Side-chain replacements in a minibinder against a JmjC histone demethylase domain

The target is the JmjC domain of JmjC domain-containing histone demethylation protein 1 from Emericella nidulans.

Target sequence: VSQSKLGRLIRRPKIVRDLDLQDAVWPEELKAVGNFPKVQFYCLMSVADCYTDFHIDFGGSSVYYHILKGKKTFFFIPPKDKHLKKYEEWCNSPAQDYTFLGDQTKECYRVDLSEGDTMLIPSGWIHAVWTPENSLVIGGNFLTRLNYGMQIKIAKIEK

Starting binder sequence: MFDYPSDNEALVRFDDDDDGREFDVYAYVSKGNAERLRDLLDFYLSDELDDELREILEASKEAIDEFIENGDDYESVEFEVR

Predicted complex (target, then binder):
């Protein structure tokens, strides 16, 4: 109840509301044990110049990401099988901390976001994030039918 | 993105449960970095904000202030608001 009141002022984009399949898509066996994810909302406060290295979101969920203040720069590597294999190798490499994964793949896209922008990050996309200015972000995770196959792949990688 | 904040970030997670205004404020930071986050929170709170966003930021500041006062470097900052 109070979560929904709070959510009205920190509004999810319409496409996220239309694609939210939490209760409709979770298998009955997962619901029966109470192990389905709830919709989670986040507010992220960042000081300029922070950096989060390449990762895939836990469980392969999709994420929306809305800039309320400031800027974010993302580096994206699409979740092709060859790139996911390189990501897994990089995660297990003793040289991980000295290696920018985007230099090791043929595809790495830079996306610059500023105040008012909203981005959807589909399941499985590998990304790193740099914060060029102090920032305030509202976001959340969600699951779609379009992402079932990728979520299975990500779960295997995480094991 | 929302798994663990970096050194100079604080993450507020709020659930869609019926519990109301339950927030978890999470950071894993030094006190120096926590002071920078506090200064950022003060800057945002000095401006006009939607009431519910202000509530989130005030809860975050309370958690960060307590960590600065009583915590140890790289202890997790976690605070539930009711």
């Amino acid at each position: 109840v109070s979560q929904s009141k709070l959510g009205r002022l920190i509004r999810r984009p319409k496409i996220v509301r239309d694609l939210d399949l939490q209760d409709a898509v979770w298998p009955e066996e997962l619901k029966a044990v109470g192990n389905f994810p709830k919709v989670q909302f986040y507010c992220l406060m960042s000081v300029a110049d922070c950096y989060t290295d390449f990762h895939i979101d836990f469980g392969g969920s999709s994420v929306y990401y809305h800039i309320l203040k400031g800027k974010k720069t993302f580096f994206f590597i699409p979740p092709k099988d060859k790139h996911l294999k390189k990501y897994e190798e990089w995660c297990n490499s003793p040289a991980q901390d000295y290696t920018f994964l985007g230099d090791q793949t043929k595809e790495c896209y830079r996306v610059d976001l500023s105040e008012g922008d909203t981005m959807l990050i589909p399941s499985g996309w590998i990304h790193a994030v740099w914060t060029p200015e102090n920032s305030l972000v509202i976001g959340g995770n969600f699951l779609t039918r379009l992402n079932y196959g990728m979520q299975i792949k990500i779960a295997k990688i995480e094991k | 993105m929302f798994d663990y904040p970096s050194d100079n970030e604080a993450l507020v997670r709020f659930d869609d449960d019926d519990d109301g205004r339950e927030f978890d404020v999470y950071a894993y930071v030094s006190k120096g970095n926590a002071e920078r986050l506090r200064d950022l929170l003060d800057f945002y709170l000095s401006d006009e904000l939607d009431d519910e966003l202000r509530e989130i930021l005030e809860a975050s500041k309370e958690a960060i202030d307590e960590f600065i006062e009583n915590g140890d470097d790289y202890e997790s900052v976690e605070f539930e608001v009711r």

All structures here, and every gain, loss or lack of change in binding, are computed rather than measured.

(1) Replacing F with W at binder position 23 is predicted to impair binding. Neither ring makes a persistent contact with the target from this site in the binder's second strand, so the contacts do not explain the decline. The starting design remains the baseline.

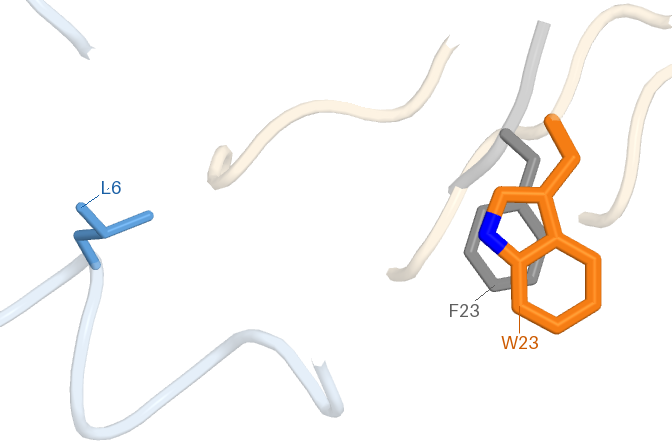
F to W at binder position 23 near target L6, with the old side chain in gray, the new one in orange and target residues in blue. These views use one predicted model apiece and draw its polar contacts as dashes; only those that persist from model to model count as bonds in the text.

(2) D to V at position 3, in the binder's N-terminal loop, is predicted to impair binding and is not kept. The aspartate lies near the like charge of target D57, but it also rests against target F58 and hydrogen-bonds to its backbone. Valine touches target Y42 instead, the pose shifts, and binder M1 loses contact with target H55, V63 and Y65. Losing the hydrogen bond may cost more than relieving the repulsion gains.

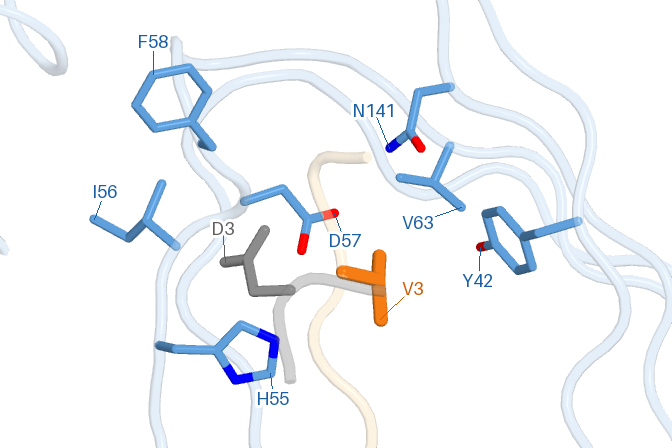
D to V at binder position 3, with target Y42, H55, D57 and F58 among the residues drawn.

(3) This candidate combines A to I at position 10, L to N at position 40 and L to M at position 57. It is predicted to impair binding severely, and the baseline stands. In the baseline, binder A10 pairs its backbone with target M45, while the helical leucines 40 and 57 cover target V47 and N134, and M45 and L136, respectively. The candidate cannot be placed reliably, so its contacts are unknown and no single replacement can be blamed.

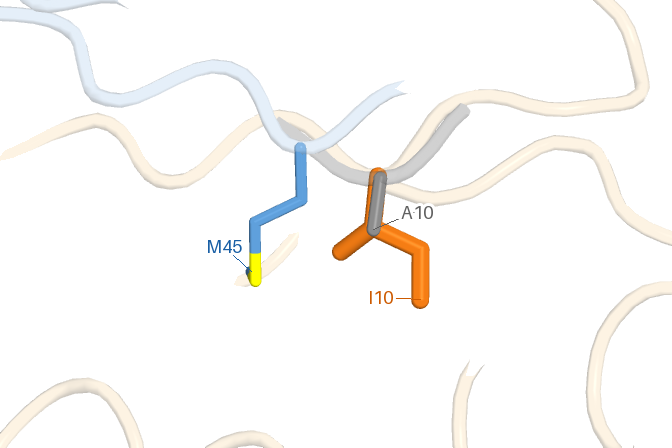
A to I at binder position 10, beside target M45.

(4) M to W at position 1, D to W at position 18 and L to Y at position 57 are together predicted to impair binding greatly, and are discarded. Binder M1 originally nestles among target V63, Y65, F74, I121 and H127, binder L57 meets target M45 and L136, and binder D18 has no lasting partner. No trustworthy pose emerges. Large rings may crowd the sites that suit methionine and leucine, but the three effects cannot be separated.

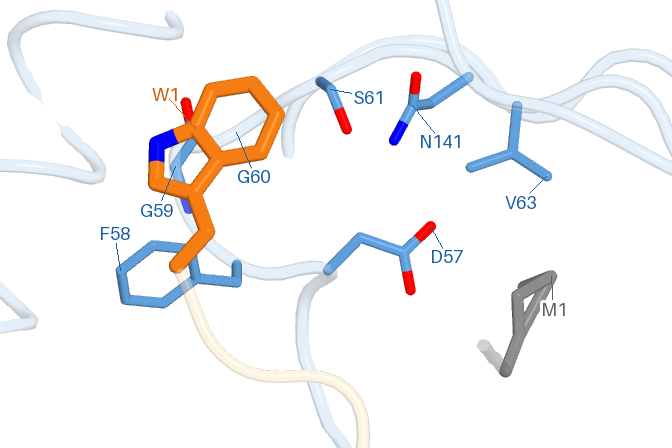
M to W at binder position 1, with the variant laid onto the earlier pose near target D57, F58 and V63.

(5) With D to Q at position 15, in the first strand, predicted binding is essentially unchanged, as is the baseline. The aspartate hydrogen-bonds to target Q40, whereas glutamine only grazes target V39 and Q40. That bond therefore appears dispensable.

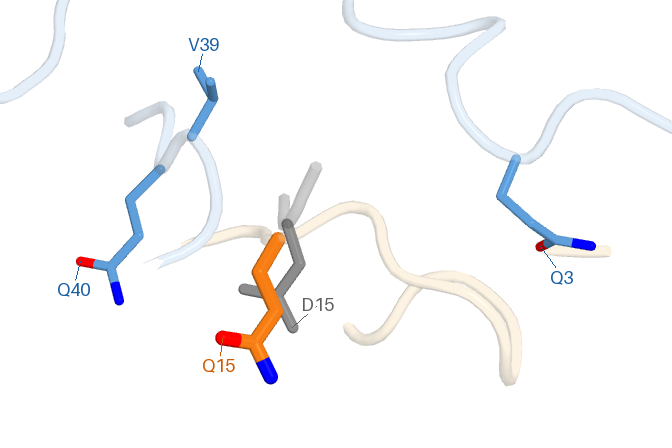
D to Q at binder position 15, near target Q3, V39 and Q40.

(6) F to V at position 2 is predicted to impair binding, so phenylalanine stays. Its ring reaches from the N-terminal loop to target Y42, L44, V63, Y65 and G139, while valine merely brushes Y42. Binder M1 also loses its contacts with target H55, I121 and H127. The smaller side chain probably leaves this largely nonpolar site underfilled.

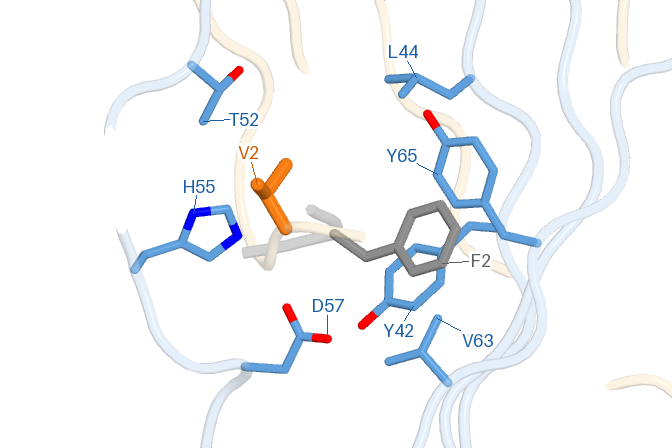
F to V at binder position 2, with target Y42, L44, V63 and Y65 among the residues drawn.

(7) The combination of R to F at position 13, L to F at position 41 and L to I at position 57 leaves predicted binding about the same and is not adopted. Binder F13 retains the arginine's contacts with target Q40 and Y42. Binder F41 and I57 both still meet target M45, although I57 no longer reaches target L136. In a shifted pose, binder M1 loses target H55, V63 and Y65, binder E52 bonds to the backbone of target K14, and binder D50 nears the like charge of target D18. These sites seem to tolerate the new nonpolar side chains, though opposing effects could cancel.

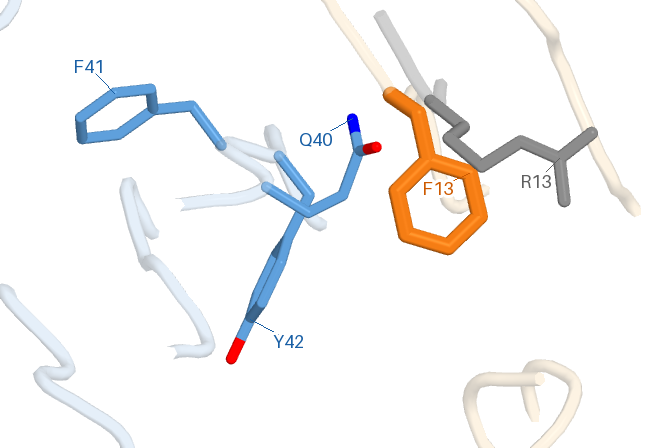
R to F at binder position 13, beside target Q40, F41 and Y42.

(8) This candidate carries M to R at position 1, F to W at position 23 and Y to W at position 44. It is predicted to impair binding and is set aside. Arginine holds none of the methionine's contacts, plausibly because a charge suits that mostly nonpolar pocket poorly. The pose shifts, and binder F2 leaves target L44 and G139. Binder W23 again has no stable partner, while W44 in the first helix keeps target K69 and L136 and adds M45, but lacks the tyrosine's hydrogen bond to target S135. Since W23 is unfavorable alone, the decline cannot be assigned to arginine.

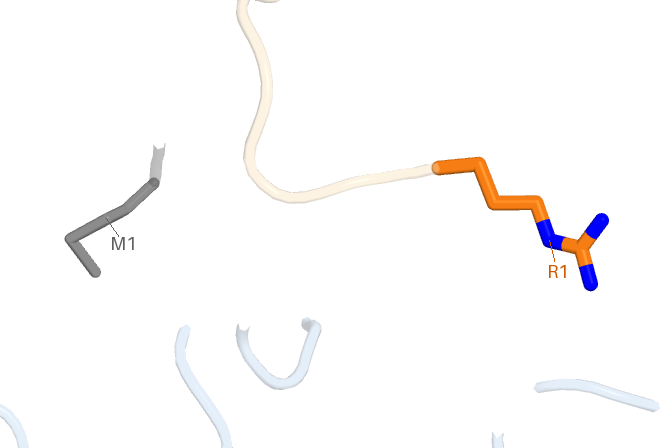
M to R at binder position 1, with the old binder laid onto the new pose and no target residue close enough to draw.

(9) D to Q at position 16, in the first strand, is predicted to improve binding greatly, and this candidate becomes the baseline. The aspartate only skims target F41. Glutamine lies against target V39, pairs with it backbone to backbone and makes a further hydrogen bond to its main chain. As the pose shifts, binder D15 settles against target Q40 and binder F23 engages target I10 and V39. A longer, neutral side chain that can donate hydrogen bonds probably helps extend the strand pairing. Binder M1 loses target H55, V63 and Y65 here too, so those contacts seem inessential.

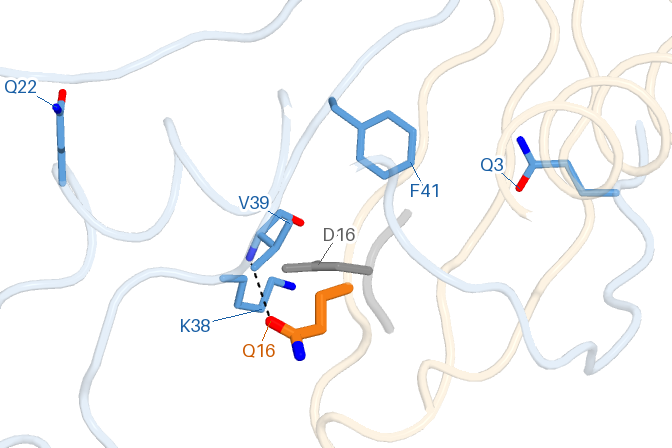
D to Q at binder position 16, with target K38, V39 and F41 among the residues drawn.

(10) Y to W at position 44, made alone, has a roughly neutral predicted effect on binding, and the baseline keeps tyrosine. Both rings touch target K69, S135 and L136. The larger indole adds target M45 and N134 but gives up the hydrogen bond to the S135 backbone, and binder L53 loses target L68. The gains and losses appear to balance.

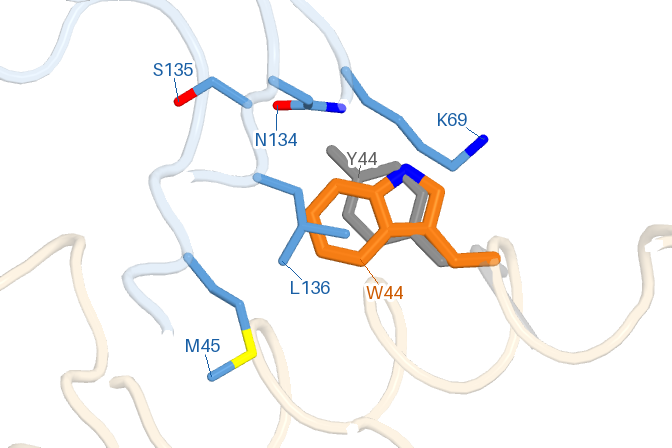
Y to W at binder position 44, among target M45, K69, N134, S135 and L136.

(11) Changing E to H at position 9, in the first strand, is predicted to impair binding severely, and glutamate is retained. It forms a salt bridge with target K72, hydrogen-bonds to target S46 and lies along target L44 and C50. With histidine, the binder's placement becomes uncertain. A ring without negative charge presumably cannot reproduce this anchor.

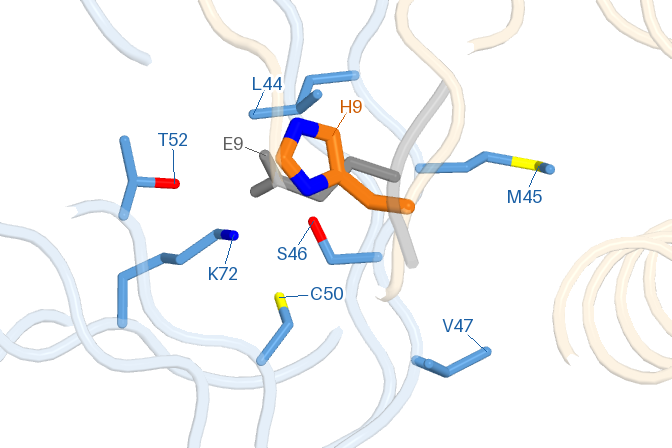
E to H at binder position 9, with target L44, S46, C50 and K72 among the residues drawn.

(12) N to G at position 8, D to E at position 15 and Y to W at position 44 are together predicted to improve binding, and all three enter the baseline alongside Q16. Glycine preserves the loop's backbone bond to target V47. Binder E15 gives up the hydrogen bond to target Q40 and only lightly touches K38 through Q40, while binder W44 repeats its contacts from candidate 10. New hydrogen bonds join binder M1, S6 and R13 to target D57, T52 and Q40, respectively, though binder E52 and L53 lose target R11 and L68. Because W44 is neutral alone, the gain probably requires at least one of the other replacements, perhaps through a more flexible loop at glycine.

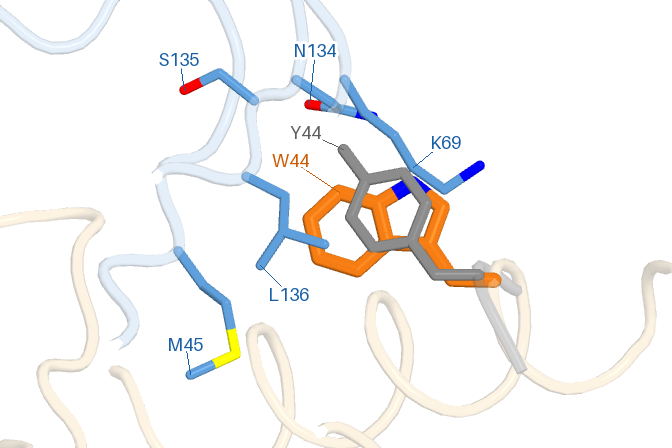
Y to W at binder position 44 in the three-replacement candidate, among target M45, K69, N134, S135 and L136.

(13) F to L at position 67, in the second helix, makes little difference to predicted binding and is not carried forward. Leucine loses the ring's contact with target S2, while binder E55 gains a hydrogen bond to the backbone of target R11. The S2 contact may be minor, or its loss may be offset.

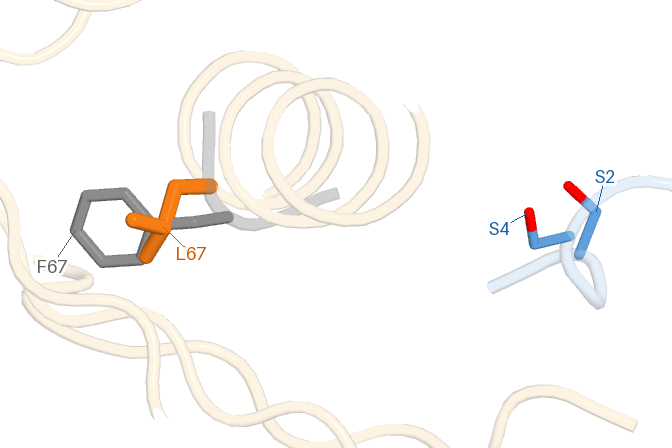
F to L at binder position 67, near target S2 and S4.

(14) Y to F at position 26, A to S at position 27 and D to E at position 73 are jointly predicted to impair binding, leaving the baseline in place. In the second strand, binder Y26 leans on target K5 and binder A27 pairs its backbone with target S4. Both contacts vanish, while loop position 73 has no regular partner before or after. The shifted pose adds contacts with target F41, A48 and H127, but breaks the bonds from binder R13 and D18 to target Q40 and K38. Disturbed pairing of the second strand is a plausible cause, although no replacement is isolated.

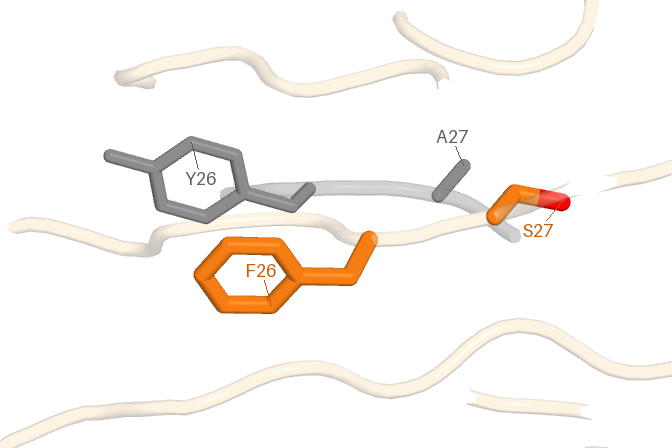
Y to F at binder position 26 and A to S at position 27, with the old binder laid onto the new pose and no target residue close enough to draw.

(15) L to Q at position 40, S to L at position 76 and F to E at position 79 are predicted to impair binding sharply as a set, and none is kept. Binder Q40 maintains the leucine's contact with target N134 and adds a hydrogen bond to it. In the third strand, position 76 stays free of stable contacts and position 79 loses a faint one with target G7. The pose shifts, gaining contacts with target L6, L9 and M45, but binder R13, Q16 and D18 lose interactions with target Q40, V39 and K38. Two polar replacements of nonpolar residues might unsettle the binder's fold, which the contacts cannot establish.

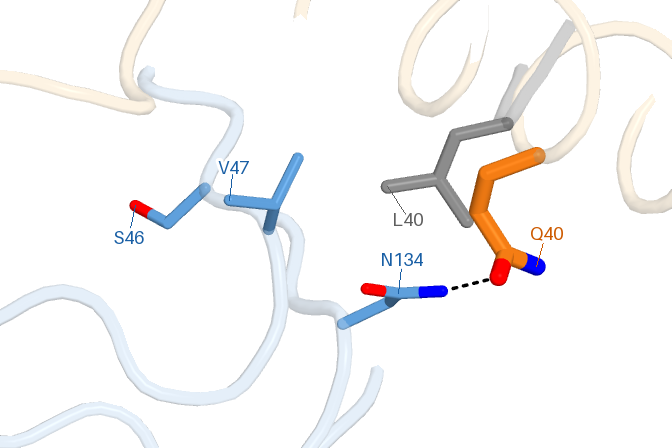
L to Q at binder position 40, near target S46, V47 and N134.

The best design is candidate 12, which differs from the start by N to G at position 8, D to E at position 15, D to Q at position 16 and Y to W at position 44. It is predicted to bind far better than the starting design, and its interface is modelled with confidence.

Final binder sequence: MFDYPSDGEALVRFEQDDDGREFDVYAYVSKGNAERLRDLLDFWLSDELDDELREILEASKEAIDEFIENGDDYESVEFEVR

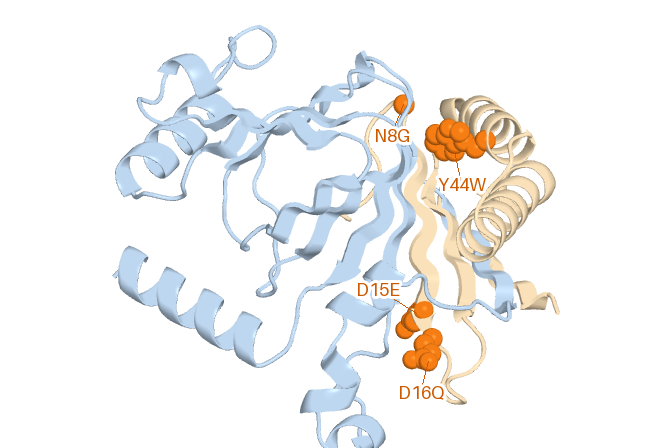
The final complex, with the target in pale blue, the binder in pale orange and side chains that differ from the start as orange spheres.

The predictions favor a binder that pairs backbones with two stretches of the target: binder positions 8 to 16 along target V47 to V39, and binder positions 23 to 27 along target R8 to S4. The clearest side-chain preferences are neutral glutamine at binder position 16 beside target V39, acidic glutamate at position 9 facing target K72 and S46, and a large aromatic ring at position 2 against target Y42 and Y65. Less directly, they support methionine at position 1 in the pocket around target F74 and I121, and nonpolar helix residues at positions 37, 41 and 57 over target M45, V47 and L136. Binder positions 15, 44 and 67 tolerate some variation, and G8, E15 and W44 are favored as a group.

The predictions disfavor histidine at binder position 9, and, in the starting design, valine at position 2 or 3 and tryptophan at position 23. Bulky or charged replacements at position 1, polar ones at positions 40 and 79, and changes at positions 26 and 27 also warrant caution, although these are tested only in combination.